User: The surface this antibody covers is a mix of exposed helices, strand ends and loops, with many charged side chains around a smaller greasy patch. The target is an ASCH domain-containing protein from Bacillota, and I have its sequence and a starting Fv.

Target: MHLYEEPFKMIKSGQKKIELRLNDEKRQKIKIGDTIVFSKIPDCNERIEVKVTGLLHYASFKELYTDIPFHLFGRENKSMDWMLQGTYEIYDKEREEKYGALGIRIEKIRVYSV

Starting design: VH: QVQLVESGPEMRKPGESLKISCKTSGYSFGIYDIAWVRQLPGKGLQWMGIIDYEEDYIRYHPSVQGHVTMSTDSSLTTAYLQWSSLKASDTGIYYCARFDLYSSNYYDQFSWGQGTLVTVSS VL: DIQLTQSPDSLAVSLGERATINCKSSQSLRLILYGVNSLAWYQHKSGQPPKLLFFWGSFRASGVSDRFSGSGSGTDFTLTIDNLQAEDVALYYCQHLGHQGANFGQGTKLEIK

The predicted pose of the binder on its target:
Amino acid sequence: MHLYEEPFKMIKSGQKKIELRLNDEKRQKIKIGDTIVFSKIPDCNERIEVKVTGLLHYASFKELYTDIPFHLFGRENKSMDWMLQGTYEIYDKEREEKYGALGIRIEKIRVYSV
Amino acid sequence: QVQLVESGPEMRKPGESLKISCKTSGYSFGIYDIAWVRQLPGKGLQWMGIIDYEEDYIRYHPSVQGHVTMSTDSSLTTAYLQWSSLKASDTGIYYCARFDLYSSNYYDQFSWGQGTLVTVSS
Amino acid sequence: DIQLTQSPDSLAVSLGERATINCKSSQSLRLILYGVNSLAWYQHKSGQPPKLLFFWGSFRASGVSDRFSGSGSGTDFTLTIDNLQAEDVALYYCQHLGHQGANFGQGTKLEIK
Repeated sequence: MHLYEEPFKMIKSGQKKIELRLNDEKRQKIKIGDTIVFSKIPDCNERIEVKVTGLLHYASFKELYTDIPFHLFGRENKSMDWMLQGTYEIYDKEREEKYGALGIRIEKIRVYSV
Repeated sequence: QVQLVESGPEMRKPGESLKISCKTSGYSFGIYDIAWVRQLPGKGLQWMGIIDYEEDYIRYHPSVQGHVTMSTDSSLTTAYLQWSSLKASDTGIYYCARFDLYSSNYYDQFSWGQGTLVTVSS
Repeated sequence: DIQLTQSPDSLAVSLGERATINCKSSQSLRLILYGVNSLAWYQHKSGQPPKLLFFWGSFRASGVSDRFSGSGSGTDFTLTIDNLQAEDVALYYCQHLGHQGANFGQGTKLEIK
């Protein structure tokens, strides 16, 4: 999986402990105990290996953000409106209705260069 | 490694039907959207619409809404674009493209077909 | 509905010189969660599919020469080609990528002067 520099740095530093996705068919295959490898884009020269420690299912991103403190996504001093605006710039509301939202709790295993 | 192979050139007359195809292959299957992009004579690239491989999400550009139909066959990993009644103004090159708009992971899934020339003339 | 306006519509630049193409969007393309812009640049040569040059505004695609650079943010974006080569003759497009649509700019024709 690939991450932009900002979310990659947040996971590397331990600020971000929950990754957010649509619970689409690909994400429905994720199991607790799985290992995910994130590659930092654009260089793909640095990687973070994480273990999935929790899967948090919600009908919507609003319900997810109401239940989970924002600092676990690596965000501080942000409003609900700011979080939802940013989320819907990326994710389609029709697909949110179909699949729902998924919080993936992660624990960093290692960071390495390629 | 992801490949999109479109069907060959087509010649038709106005009012005829046509269905063109975009066969996809690679190791990332079943979780991506297919877009159709056209280039009409003397025009730039125009986005026509997007469809997922299960047909659960279909969106048309207003300029082609009601004139074309997008579909998929997930068992054949193939997307289709079809007209029930072609117009001369449909003459152009039609590209299929694959990309994932929903994650930071779209690099590996941004691929283009080679284009299908559709010629519609009396 | 996001519209992209490129400038100029065409330009001619001498070999070895710099070409500059601008793209202006009707709305900000910044994705606030990621701090990137939902804009791509393409090179399109006749008889070939479009070739991705940059995505997220300024991120270089694999296999794209260092002579090319993408810059800008929000509503104003620039593609720059340094040390222009004959092989750079093509049409160039900016594109917004969003879940509501994927509109292109009108294109810019680049020629050797």

What holds the two together at the start?

Reply: The structures and binding effects discussed here are all computed, not measured. Numbering runs sequentially along each chain, and H: and L: mark the antibody's heavy and light chains.

The heavy chain works mostly through charge. H:D33 pairs with target R95, H:D52 and H:D56 with target K98, and H:R59 with target E94. The light chain is greasier. L:I32, L:L33 and L:Y34, all in CDR-L1, lie over target Y4, W82, G86 and I90, while L:W56 and L:F59 cover target Y4 and P42.

User: The first mutant carries two edits, H:N105->S in CDR-H3 and L:H99->N in CDR-L3. Both new side chains are small and polar. What happens?

Reply: Together they are expected neither to help nor to hurt, so the starting design remains the best design so far. L:N99 keeps what L:H99 had: a side-chain hydrogen bond to the backbone of target Y88, and contact with target D92. H:N105 rests against target H2, whereas H:S105 only grazes it. The light-chain swap probably matters little because asparagine is polar enough to replace histidine here.

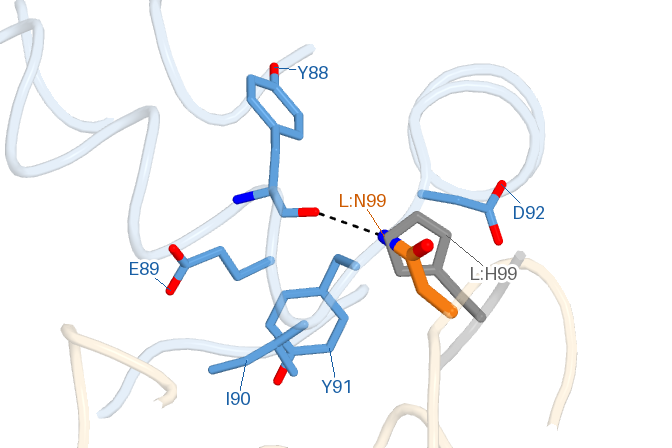
Close-up of L:H99->N, with the old side chain gray, the new one orange, and target residues Y88, E89, I90, Y91 and D92 blue. Each close-up shows one of several predicted models, with close polar atoms joined by dashes; a bond that most other predictions lack is treated as absent in the text.

User: Next, H:E54->N in CDR-H2 comes with H:S104->D in CDR-H3. One edit removes a negative charge and the other adds one. Does that pay?

Reply: Yes, this mutant is expected to help, and both edits are carried forward. H:E54 sits close to target E25, which has the same charge; H:N54 merely brushes E25 and K98. H:S104 bonds through its side chain to the backbone of target H2, while H:D104 instead forms salt bridges with target R21, K26 and R27 and touches M1. Both changes suit the local charges, which may explain the gain, but the pair was not separated, so neither edit can claim it.

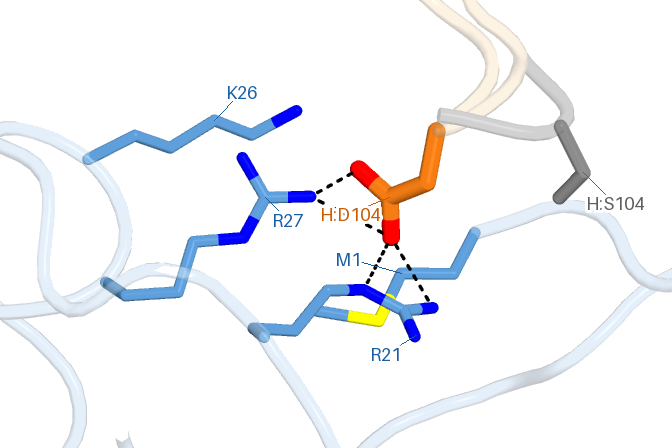
Close-up of H:S104->D, the old binder laid onto the new pose, with target residues M1, R21, K26 and R27.

User: What if H:D56 in CDR-H2 loses its charge but keeps its shape, as H:D56->N?

Reply: No real change is expected relative to the best design so far, and the edit is dropped. H:D56 lies against target K98 and pairs with its charge; H:N56 keeps the contact but not the salt bridge. Elsewhere, H:Y102 gains contact with target Y91, and L:W56 loses a hydrogen bond to target Y4. The similar size of asparagine may preserve enough of the fit.

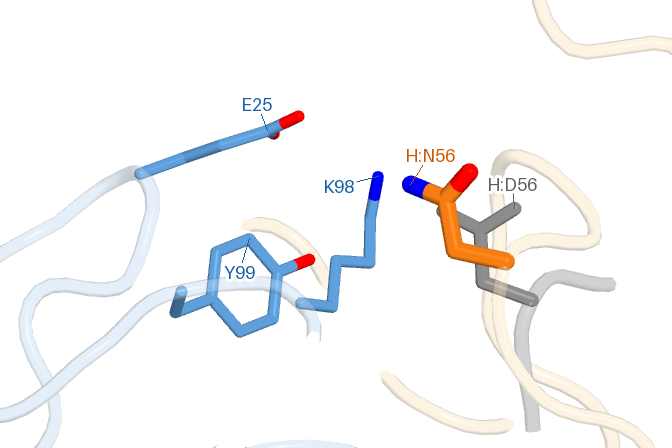
Close-up of H:D56->N, with target residues E25, K98 and Y99.

User: H:R59, also in CDR-H2, is the heavy chain's positive charge among several acids. What does H:R59->L do?

Reply: It is expected to leave binding about where it was, so H:R59 stays. That is surprising on paper: the arginine pairs with target D92 and E94, and the leucine makes no lasting contact at all. H:Y57 also lets go of target D92, and H:D104 of M1, though H:Y102 picks up L22 and Y91. These contacts don't clearly explain why the loss costs so little.

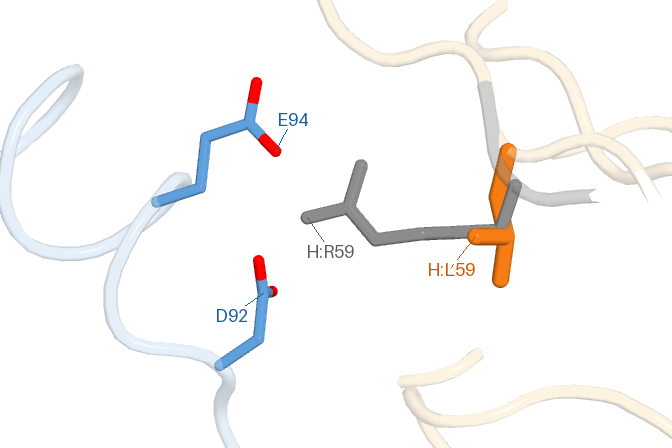
Close-up of H:R59->L, with target residues D92 and E94.

User: Turning to the light chain, L:I32->R puts a long, charged side chain in CDR-L1 where a greasy one was. Good or bad?

Reply: This one is expected to help, and L:R32 joins the best design so far. L:I32 lies across target W82, Q85, G86 and E89, with its backbone hydrogen-bonded to E89. L:R32 keeps all of that and adds a hydrogen bond to Q85 and a salt bridge with E89. The one contact lost is between L:Y34 and target P7. Arginine probably suits the spot because it brings a positive charge to an acid while still covering the same surface.

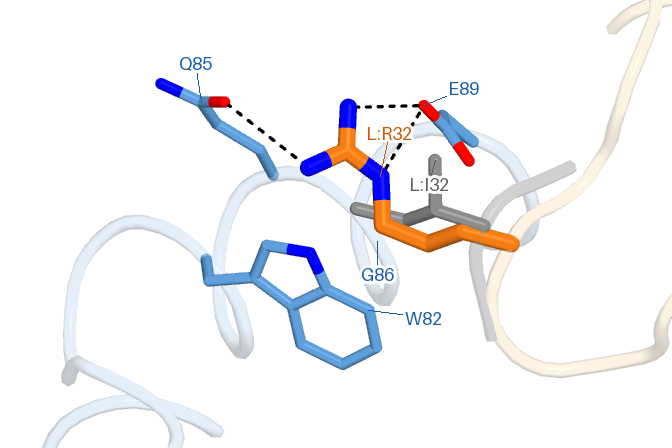
Close-up of L:I32->R, with target residues W82, Q85, G86 and E89.

User: H:G30 in CDR-H1 has no side chain. Could H:G30->L fill some space?

Reply: The edit is expected to make no difference, and the glycine is kept. H:G30 just grazes target E25, and H:L30 just grazes target K26. A greasy side chain likely gains little beside a charged lysine.

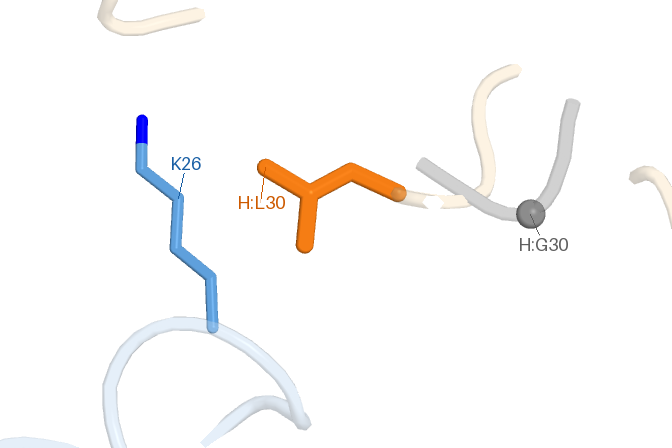
Close-up of H:G30->L, the old binder laid onto the new pose, with target residue K26.

User: And H:Y106->N, which trades a large ring in CDR-H3 for a small polar group?

Reply: Binding is expected to hold steady, with neither gain nor loss, so the tyrosine stays. Both the old and the new residue only brush target H2. With so little contact to begin with, the ring was probably not contributing much.

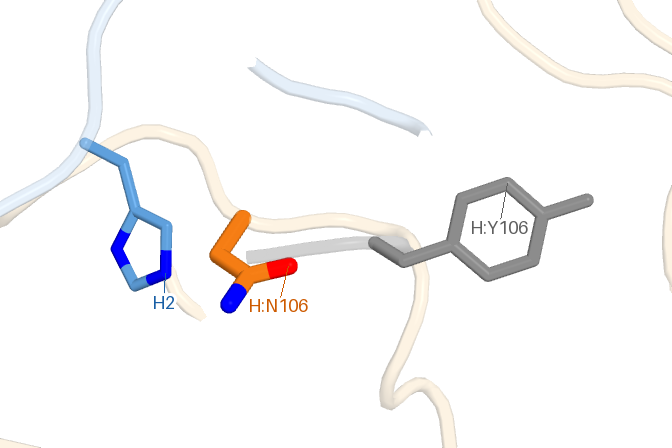
Close-up of H:Y106->N, the old binder laid onto the new pose, with target residue H2.

User: H:Y57->Q removes another ring, this time in CDR-H2. Same question.

Reply: Again, the mutant is expected to match the best design so far rather than beat it, and H:Y57 is retained. H:Q57 still lies against target R95, as the tyrosine does. Around it, though, H:D33 loses its salt bridge with R95, H:Y53 its hydrogen bond to E25, and H:D56 its packing against K98. Why those losses carry no visible penalty is not something the contacts explain.

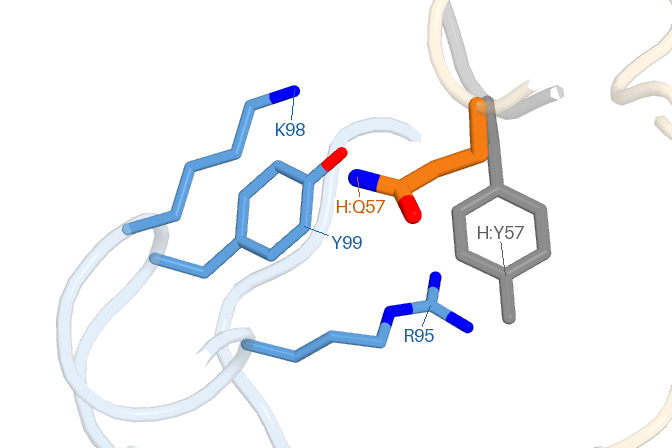
Close-up of H:Y57->Q, the old binder laid onto the new pose, with target residues R95, K98 and Y99.

User: The next mutant pairs H:D56->E in CDR-H2 with H:Y102->M in CDR-H3. One lengthens an acid; the other swaps a ring for a flexible greasy chain.

Reply: The pair is expected to neither help nor hurt, and neither edit is kept. H:E56 repeats the contact and salt bridge that H:D56 makes with target K98. H:M102 stays on target Y91, D92 and R95 but gives up I90. Both replacements preserve much of the original character, which may be why little shifts.

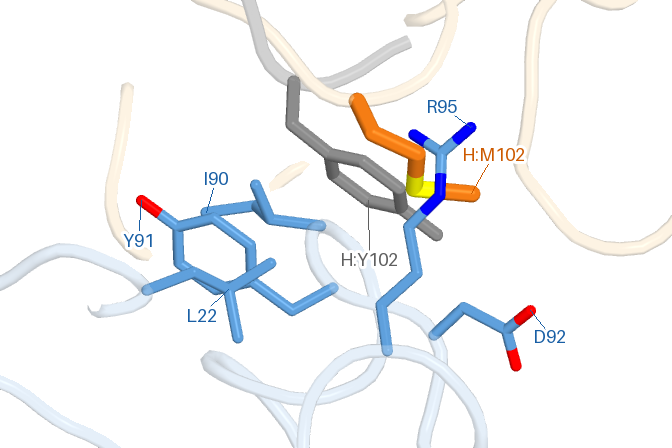
Close-up of H:Y102->M, with target residues L22, I90, Y91, D92 and R95.

User: What about a harsher change at the same place, H:Y102->D?

Reply: Even this is expected to come out level, so H:Y102 remains. The tyrosine's contacts with target I90, Y91, D92 and R95 all go. In exchange, H:D102 forms salt bridges with target K26 and R27 and a hydrogen bond to H2, while H:Y53 loses its hydrogen bond to E25. The new charge pairing may simply offset the lost packing.

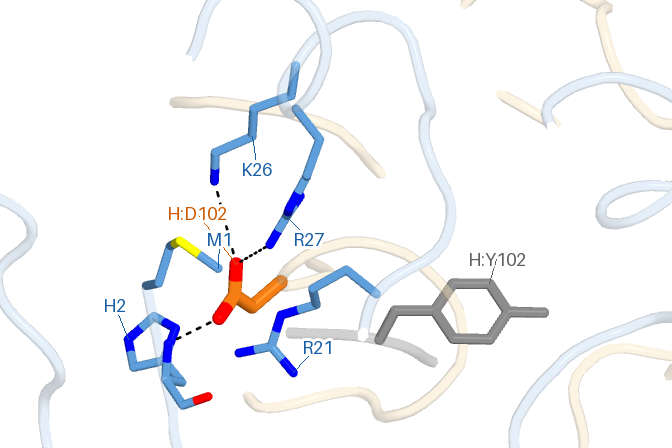
Close-up of H:Y102->D, the old binder laid onto the new pose, with target residues M1, H2, R21, K26 and R27.

User: H:N105->Q keeps the same chemistry in CDR-H3 with a longer reach. Does the reach matter?

Reply: Apparently not: the edit is expected to have no real effect, and the asparagine stays. H:N105 skims target H2 and K26, and H:Q105 skims only H2. L:F55 gains contact with target P42. Since the edited residue sits at the margin of the interface either way, its length probably counts for little.

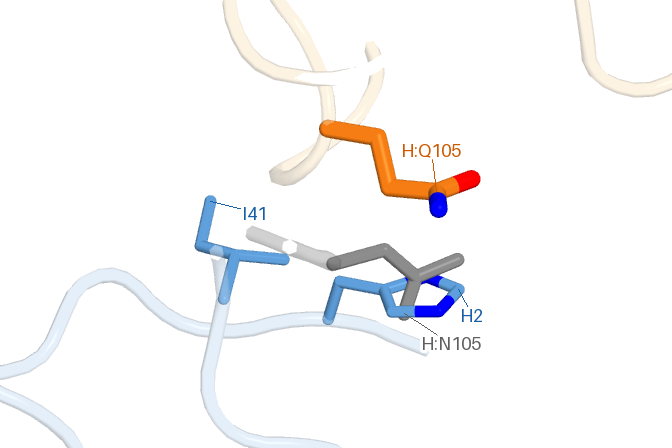
Close-up of H:N105->Q, the old binder laid onto the new pose, with target residues H2 and I41.

User: Now two edits at once, H:S103->D in CDR-H3 and L:Y34->L in CDR-L1. How does this mutant fare?

Reply: It is expected to help, and both edits enter the best design so far. H:S103 has no lasting contact with the target, while H:D103 forms salt bridges with target K26 and R27. L:L34 covers target Y4 and I90 just as L:Y34 does. An acid facing two basic residues is a plausible source of the gain, but the edits were not tried apart, so the credit stays shared.

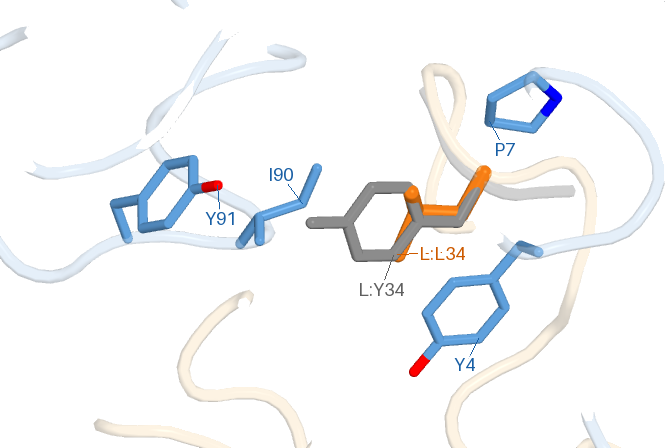
Close-up of L:Y34->L, with target residues Y4, P7, I90 and Y91.

User: H:Y57->V and H:Y106->T come together next, shrinking two tyrosines in CDR-H2 and CDR-H3.

Reply: No change is expected overall, so both tyrosines are kept. H:Y57 lies against target D92 and R95, and H:V57 barely reaches them or E94. H:Y106, now resting on target Y4, gives way to a threonine that only skims it. The two rings seem to add little that the rest of the interface cannot cover.

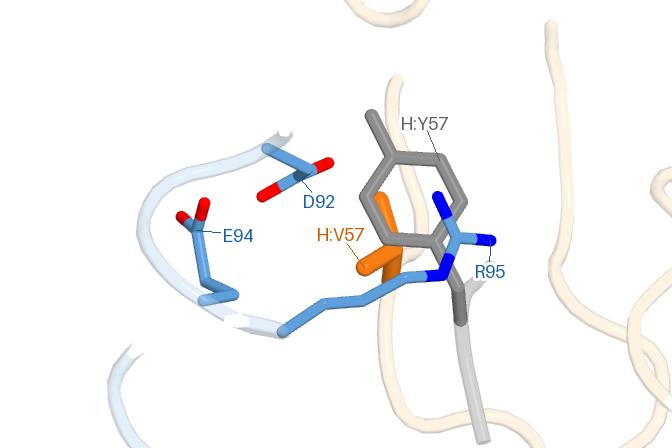
Close-up of H:Y57->V, with target residues D92, E94 and R95.

User: And L:L33->G with L:L34->F, side by side in CDR-L1?

Reply: This mutant is expected to hurt badly, and both edits are rejected. L:L33 covers target W82, G86, T87 and I90; L:G33 keeps only its backbone hydrogen bond to R75. L:F34 still covers Y4 and I90, and even adds P7 and a backbone hydrogen bond to E6, but L:R32 loses its packing against E89. Losing the greasy side chain at L:33 is the likelier cause, though the pair leaves that unproven.

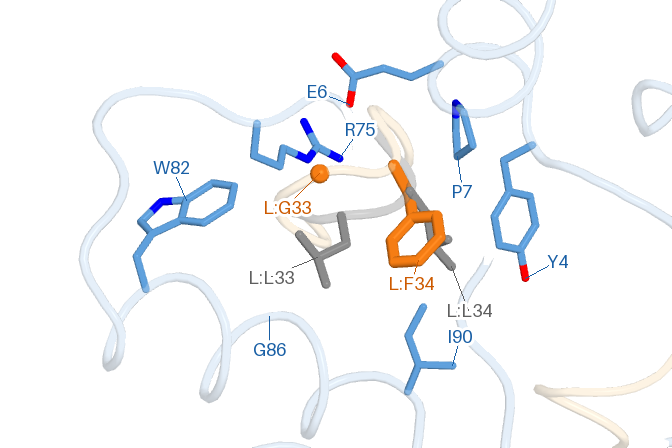
Close-up of L:L33->G and L:L34->F, with target residues Y4, E6, P7, R75, W82, G86 and I90.

User: So which design comes out on top?

Reply: The one carrying H:E54->N, H:S104->D, L:I32->R, H:S103->D and L:Y34->L. It is expected to bind far better than the start, although whether it really binds is unknown.

Final design: VH: QVQLVESGPEMRKPGESLKISCKTSGYSFGIYDIAWVRQLPGKGLQWMGIIDYNEDYIRYHPSVQGHVTMSTDSSLTTAYLQWSSLKASDTGIYYCARFDLYDDNYYDQFSWGQGTLVTVSS VL: DIQLTQSPDSLAVSLGERATINCKSSQSLRLRLLGVNSLAWYQHKSGQPPKLLFFWGSFRASGVSDRFSGSGSGTDFTLTIDNLQAEDVALYYCQHLGHQGANFGQGTKLEIK

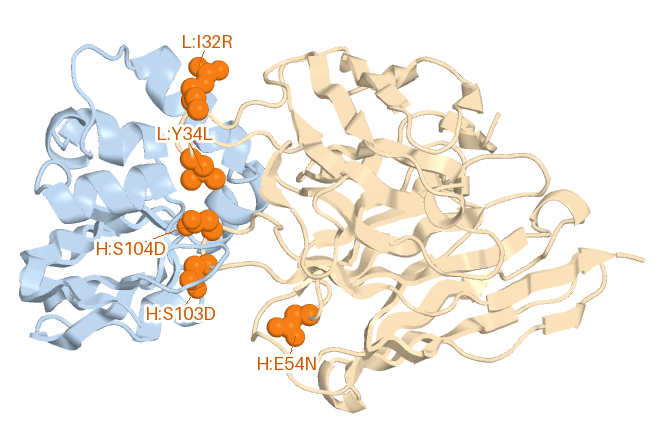
The whole final complex, target pale blue and binder pale orange, with the side chains that differ from the start as orange spheres.

User: What does this target want from a binder, then?

Reply: The predictions favor matching charge on one side and greasy cover on the other. Target R21, K26 and R27 form a basic patch that suits acids at H:103 and H:104, though each acid arrived with a second edit. An acid at H:102 reaches K26 and R27 too, but at the cost of the tyrosine's packing and with no expected gain. Near target E25, a neutral residue at H:54 looks safer than an acid, with the same caution about paired edits.

On the light chain, L:32 favors arginine, the clearest lesson because that edit was tried alone: it pairs with target E89 and still covers W82. L:33 should probably stay a bulky greasy residue over W82, T87 and I90, and glycine there is best avoided. At L:34, leucine and tyrosine make the same contacts with Y4 and I90; phenylalanine appeared only alongside the glycine, so it remains unjudged.

Other positions look forgiving: H:30, H:56, H:57, H:59, H:102, H:105 and H:106 each took changes with little expected effect, as did L:99 in a paired mutant. H:D33 and H:D52, which pair with target R95 in the final design, and L:W56 and L:F59, which cover the loop around P42, were never varied. Keeping them is sensible, but their importance is untested.